Interviewer: The target is the LicB_2 protein from Weissella: MAEKTIMLACAAGMSTSMLVKKMQDAAKAAGKDYEIFATSTSDVDEKLASSNKPDVVLLGPQVSYMKKEIQAKTDAAGVPLDVINMMDYGMMKGDNVLKTAEALIS

The starting design is a nanobody: AVQLQASGGGFVQPGGSLRLSCAASGFTFRILLDGWFRQAPGKEREFVSIILVESGSTYYADSVKGRFTISRDNSKNTVYLQMNSLRAEDTATYYCAAFVILEGGRPSDDYYWGQGTQVTVSS

Co-folded model of the target and the binder:
């Protein structure tokens, strides 16, 4: 059972898969047992109600225009939300994105 | 939509230099940032360098800092990578990538990727 679950809500694609992989590598290097995955912004409600409910949601910068809508869903589920920094996403800085997620998990 | 055309690769000896170019074309887009990734045979594609279009701020992978310089010609929507002091480990297919704002102000779903240009550094 994972220590914490981190969900990225963004468009699926090669860039998102690369970032998730870099975050998984950073977690493994730090000895953290995290489940890290990405989902479409349209599936956020389903994931928040699922047995794999995330402890934190990170919104991809390309869908940041949806922050208000997604925040309403995450607030209702008691899950923190933040938007991934565009530079961290662009550079595939999985360690920085992971630190952002960790800061939100109380 | 957006097309990226990379060029400038080739075969060089260690210590040599190459300059890569990537021109962006298409309809109704504005580049937020673009840059370069690379993929060696049997390895995952890795970040090399990006430049933010509006600010001109540049960022580099640690492995290339001091040797590679990214720049842009905004009038041509073209990003360049000047590669100096090349080493055998720089051998890879180099891909340009761009993150854009599409019509209506929405960022693109993913990087737009070019087809790649081969850089081979061998003695």
């Amino acid at each position: 059972m994972a220590e914490k679950t981190i969900m990225l809500a963004c468009a699926a694609g090669m860039s998102t898969s690369m970032l998730v992989k870099k975050m998984q590598d950073a977690a493994k290097a730090a000895g953290k047992d995290y489940e890290i995955f990405a989902t479409s912004t349209s599936d956020v409600d389903e994931k928040l109600a699922s047995s794999n409910k995330p402890d934190v949601v990170l919104l991809g910068p390309q869908v940041s225009y949806m922050k208000k809508e997604i925040q309403a869903k995450t607030d209702a589920a008691g899950v923190p939300l933040d938007v991934i920094n565009m530079m961290d996403y662009g550079m595939m800085k999985g360690d920085n994105v992971l630190k952002t997620a960790e800061a939100l998990i109380s | 939509a957006v097309q990226l055309q990379a060029s400038g690769g080739g075969f060089v000896q260690p210590g040599g230099s190459l300059r890569l170019s990537c021109a962006a074309s298409g309809f109704t887009f504005r580049i937020l940032l673009d840059g370069w990734f690379r993929q060696a045979p049997g390895k995952e594609r890795e970040f090399v360098s990006i430049i933010l279009v509006e600010s001109g701020s540049t960022y580099y992978a640690d492995s290339v800092k001091g040797r590679f310089t990214i720049s842009r010609d905004n009038s041509k929507n073209t990003v360049y990578l000047q590669m100096n002091s090349l080493r055998a480990e720089d051998t890879a297919t180099y891909y340009c990538a761009a993150f854009v704002i599409l019509e209506g102000g929405r960022p693109s779903d993913d990087y737009y990727w070019g087809q790649g240009t081969q850089v081979t550094v061998s003695s």

How does it sit on the target?

Designer: It has no reliably placed binding position. All structures and outcomes here are computed rather than measured, so read every effect on binding as a prediction. Residues are numbered sequentially along each chain, without an antibody numbering scheme, and every mutation is in the binder.

Interviewer: What does glutamine in place of Tyr111 do, in the CDR3 loop?

Designer: The mutant ranks worse than the starting design, which remains the incumbent, our best so far. A large aromatic ring gives way to a flexible amide, but neither pose is dependable enough to identify a lost contact.

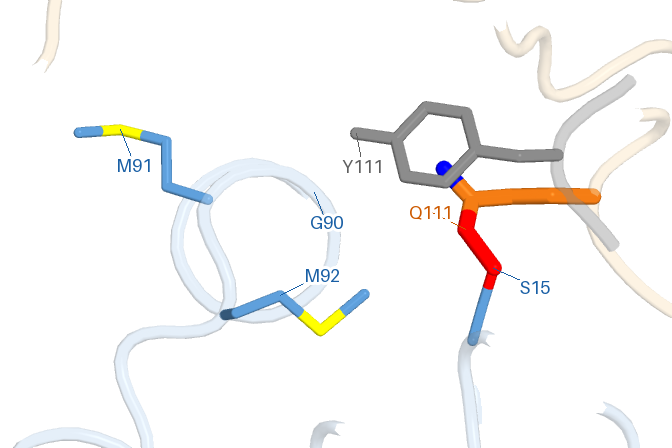
Glutamine (orange) in place of Tyr111 (gray), with target Ser15, Gly90, Met91 and Met92 in blue. Only one of the repeated predictions is pictured each time, with dashes for its possible hydrogen bonds; only those that persist from model to model count as bonds in the text.

Interviewer: And arginine in place of Tyr111?

Designer: Predicted affinity is lower, so tyrosine stays. Arginine is also large, but it trades the ring for a positive charge. With both poses uncertain, the cause is unclear.

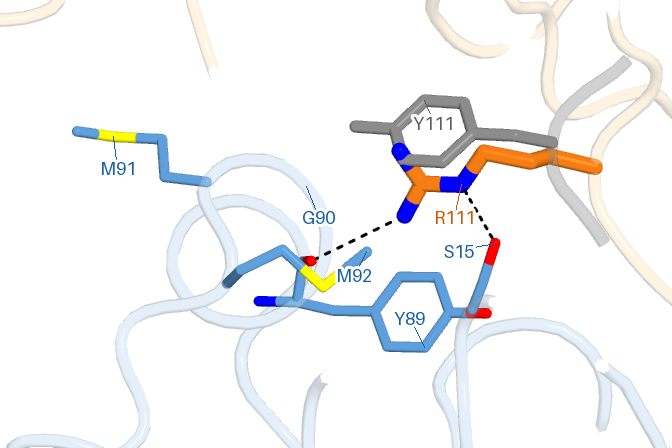
Arginine in place of Tyr111, with target Ser15 and Tyr89 through Met92.

Interviewer: What about glutamate in place of Pro107, also in CDR3?

Designer: It ranks about level with the incumbent and is not kept. The mutation frees the backbone from proline's ring and adds a negative charge, yet the binder's placement stays unresolved.

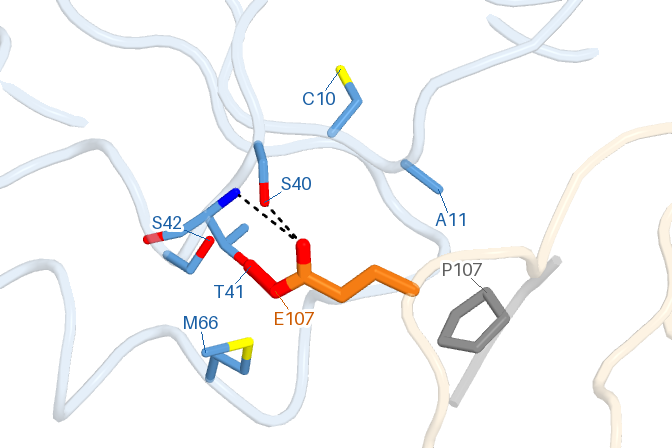
Glutamate in place of Pro107, with the old binder overlaid on the new pose near target Cys10, Ala11, Ser40 through Ser42 and Met66.

Interviewer: Next door, threonine in place of Ser108?

Designer: Predicted affinity is essentially unchanged, and serine stays. Threonine keeps the hydroxyl and adds a methyl group, a modest change that leaves the pose in doubt.

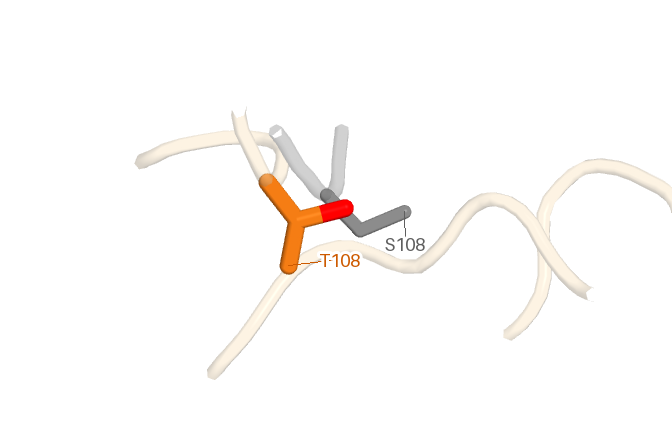
Threonine in place of Ser108, with no target residue close enough to draw.

Interviewer: How does threonine in place of Tyr111 fare?

Designer: It underperforms in silico and is dropped. There are no trustworthy contacts to compare, but glutamine, arginine and threonine all fall short, suggesting that the aromatic ring matters and a hydroxyl alone cannot replace it.

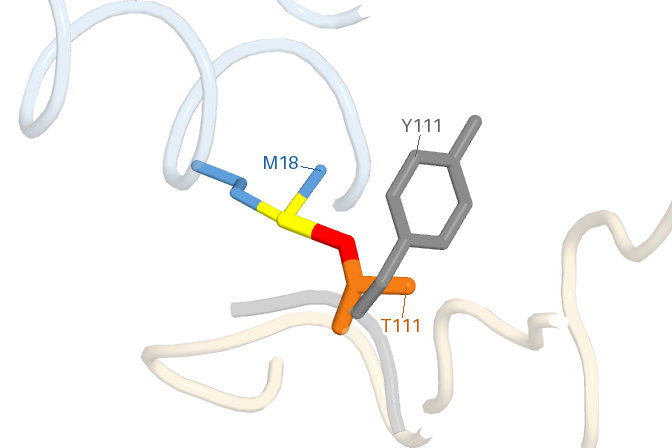
Threonine in place of Tyr111, with the old binder overlaid on the new pose near target Met18.

Interviewer: And glutamate in place of Asp109, in the same loop?

Designer: The ranking hardly moves, so the incumbent stands. The side chain grows by one carbon and keeps its negative charge, and the binder still has no settled position.

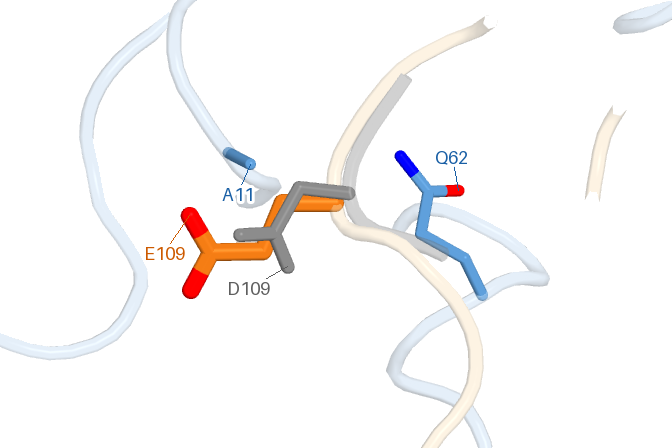
Glutamate in place of Asp109, with target Ala11 and Gln62.

Interviewer: What about asparagine in place of Ser108?

Designer: This mutant also ranks about the same and is set aside. Exchanging a hydroxyl for an amide keeps the position small and polar, and the pose remains uncertain.

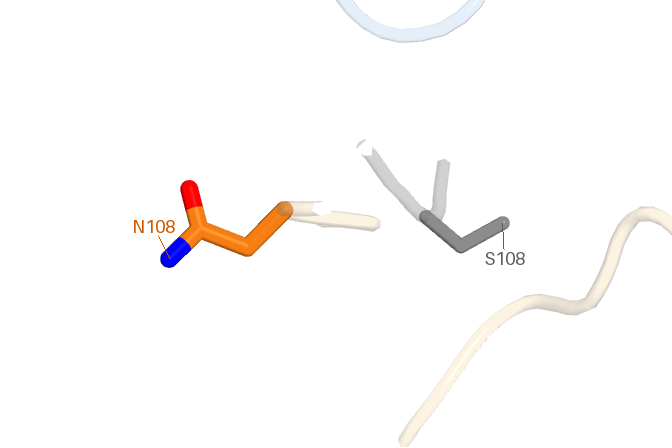
Asparagine in place of Ser108, with the old binder overlaid on the new pose and no target residue near enough to draw.

Interviewer: What happens with leucine in place of Asp109?

Designer: It is predicted to strengthen binding, and this mutant becomes the incumbent. The binder now has a credible pose, in which Leu109 rests against target Ala11 and its backbone hydrogen-bonds to target Gln62. Alanine's methyl group offers nothing to offset the cost of burying a charge. That may be why a hydrophobic side chain helps where a longer acid makes no difference.

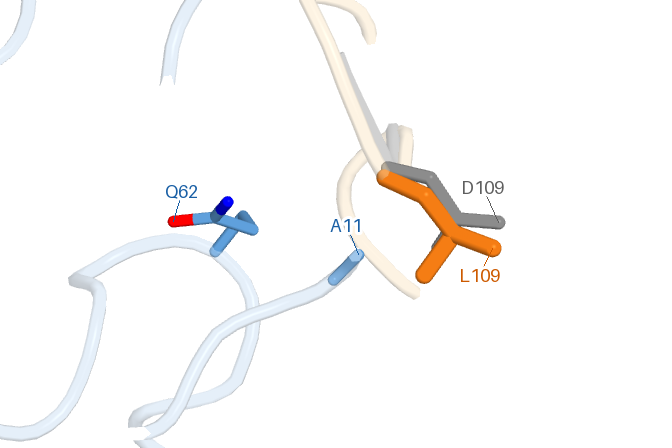
Leucine in place of Asp109, with target Ala11 and Gln62.

Interviewer: With Leu109 present, what does arginine in place of Tyr111 do?

Designer: It ranks far worse, so Tyr111 is retained. In the incumbent, the tyrosine lies against target Gly90 and Met92 and hydrogen-bonds to the backbone of that glycine, while its own backbone bonds to target Ser15. With arginine, the pose becomes unreliable. A flat ring probably suits the surface that glycine leaves exposed, which fits the glutamine and threonine results too.

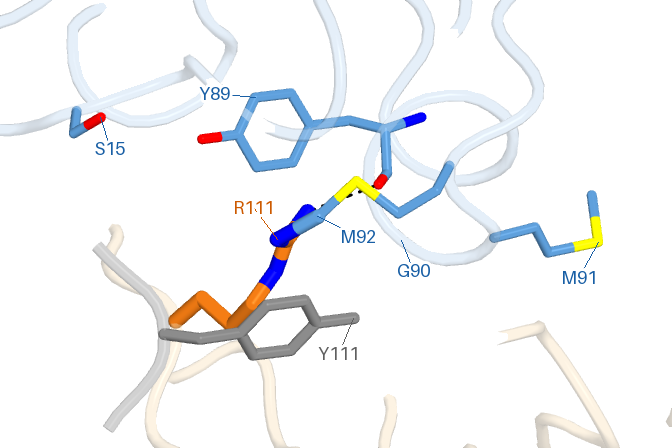
Arginine in place of Tyr111, with target Ser15, Tyr89, Gly90, Met91 and Met92.

Interviewer: Elsewhere in CDR3, tyrosine in place of Arg106?

Designer: That is predicted to weaken binding and is not carried forward. Arg106 both lies against target Tyr65 and hydrogen-bonds to it, whereas the mutant cannot be placed with confidence. Tyrosine can pack and hydrogen-bond too, but perhaps its rigid ring cannot match arginine's geometry.

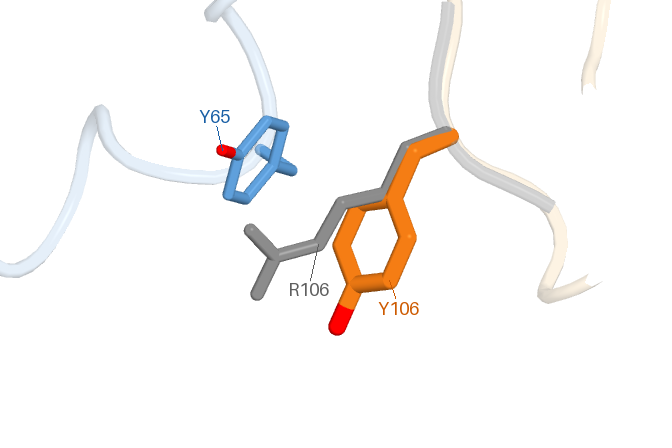
Tyrosine in place of Arg106, with target Tyr65.

Interviewer: And threonine in place of Arg106?

Designer: Predicted affinity is again lower, and arginine stays. The pose is uncertain, and threonine is probably too short to reach target Tyr65. Both replacements remove a long, flexible, positively charged side chain, so shape and charge cannot be separated.

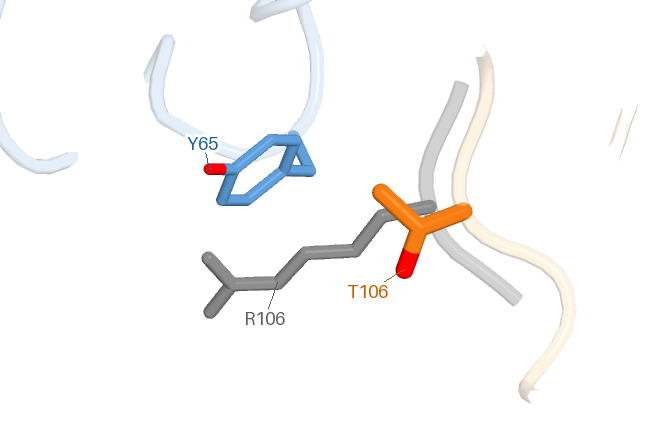
Threonine in place of Arg106, with target Tyr65.

Interviewer: In CDR2, what about isoleucine in place of Leu52?

Designer: The two perform about equally in silico, so leucine remains. Either residue nestles against target Met87. They share size and hydrophobic character, and the flexible methionine seems to accommodate either branching pattern.

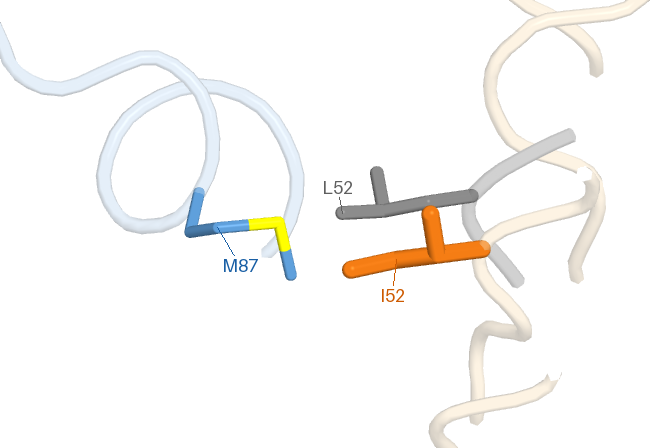
Isoleucine in place of Leu52, with target Met87.

Interviewer: Also in CDR2, glycine in place of Tyr59?

Designer: This mutant outperforms the incumbent in silico and replaces it, keeping Leu109. Tyr59 presses against target Met87 and Met91, while glycine only grazes Met91, so the local contacts do not explain the gain.

Elsewhere, binder Ile50 gains contact with target Gly90, and binder Tyr111 now packs against target Ser15. Binder Glu44 loses contact with target Lys21, as does binder Arg45 with target Met18, but Glu44 also escapes the nearby negative charge of target Asp25. Removing the bulky ring may let the nanobody settle differently.

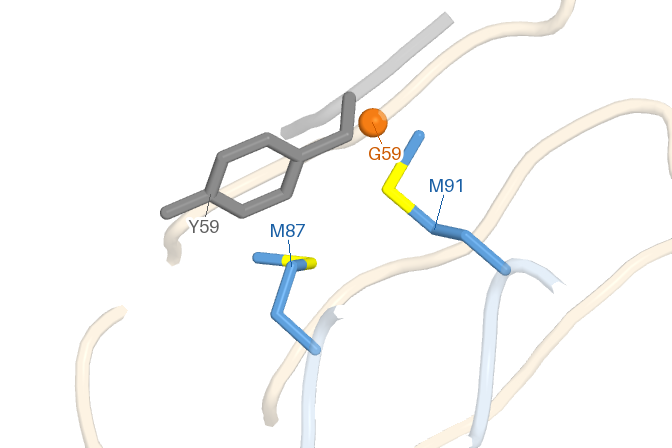
Glycine in place of Tyr59, with target Met87 and Met91.

Interviewer: What does tyrosine in place of Ser57 do in that loop?

Designer: It ranks worse, and serine is kept. Serine only brushes target Met87, whereas tyrosine packs against it. That added contact does not account for the loss, though a bulky ring here might hinder the fit of the surrounding loop.

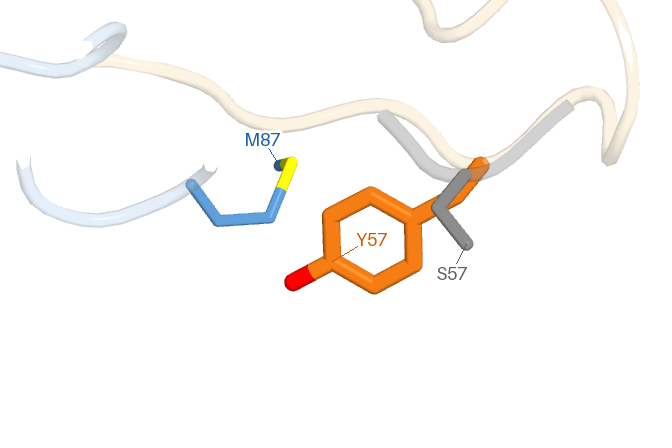
Tyrosine in place of Ser57, with target Met87.

Interviewer: Back in CDR3, histidine in place of Phe99?

Designer: Predicted affinity is far lower, so the incumbent stands. Phe99 sits against target Tyr89, and with histidine the binder has no dependable pose. Histidine is aromatic but smaller and more polar, which suggests that this spot needs a hydrophobic ring.

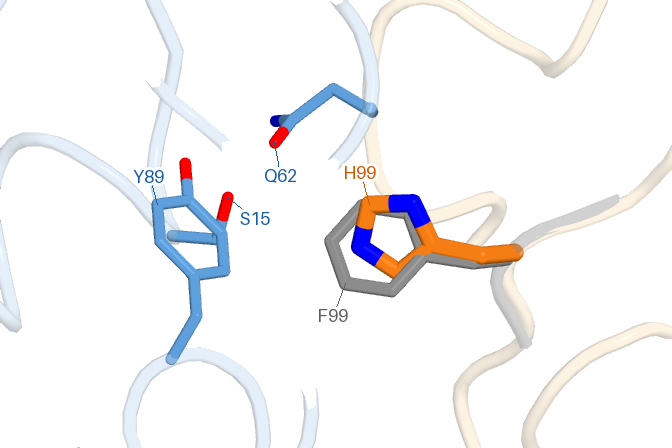
Histidine in place of Phe99, with the mutant overlaid on the earlier pose near target Ser15, Gln62 and Tyr89.

Interviewer: And isoleucine in place of Pro107?

Designer: The mutant ranks far better and becomes the incumbent. Proline touches target Gln62 and Tyr65, and isoleucine keeps only the Gln62 contact. The gains lie elsewhere, as binder Ile50, Phe99 and Tyr111 pick up packing against target Met87, Met86 and Gly90, respectively.

A branched hydrophobic residue with a freer backbone may seat the loop better. Glutamate also removes proline, without benefit, but that mutant lacks Leu109 and Gly59, so the comparison does not isolate the side chain.

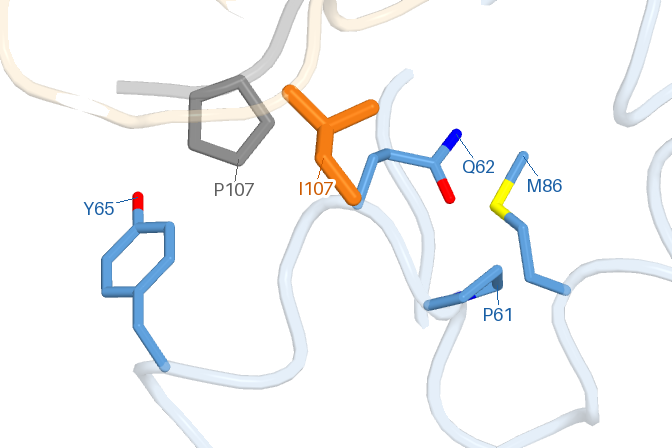
Isoleucine in place of Pro107, with target Pro61, Gln62, Tyr65 and Met86.

Interviewer: Which design ranks best overall?

Designer: The one combining Gly59, Ile107 and Leu109. It ranks far better than the start, and its interface is predicted with confidence. Its sequence is: AVQLQASGGGFVQPGGSLRLSCAASGFTFRILLDGWFRQAPGKEREFVSIILVESGSTGYADSVKGRFTISRDNSKNTVYLQMNSLRAEDTATYYCAAFVILEGGRISLDYYWGQGTQVTVSS

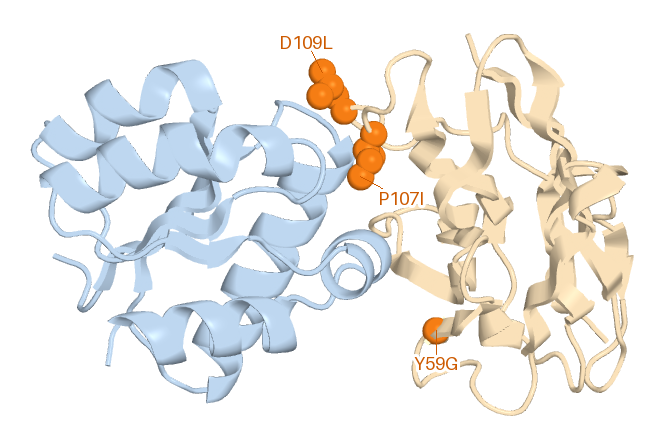
The whole final complex, with the target in pale blue, the binder in pale orange and the side chains that differ from the start as orange spheres.

Interviewer: What does this target want from a binder?

Designer: The predictions favor hydrophobic cover for its methionine-rich surface. In CDR1, Leu32 and Leu33 meet target Met86. In CDR2, Ile50 and Leu52 meet target Met87, and isoleucine serves about as well at 52. Framework Phe37, Phe47 and Trp113 together cover target Met14, Met18, Met91 and Met92. Apart from position 52, these preferences rest on modeled contacts alone.

In CDR3, the predictions favor phenylalanine at 99 against target Met86 and Tyr89, and tyrosine at 111 against target Gly90 and Met92. They favor aliphatic residues at 107 and 109, beside target Gln62 and Ala11. Polar contacts come from Arg106, bonding to target Tyr65, and the untested Asp110, bonding to the backbone of target Met14 and Ser15 and to that serine's hydroxyl.

They argue against an acid at 109, histidine at 99, tyrosine or threonine at 106, and losing the ring at 111. At 57 and 59, small residues rank better than tyrosine, even though tyrosine touches more of the target.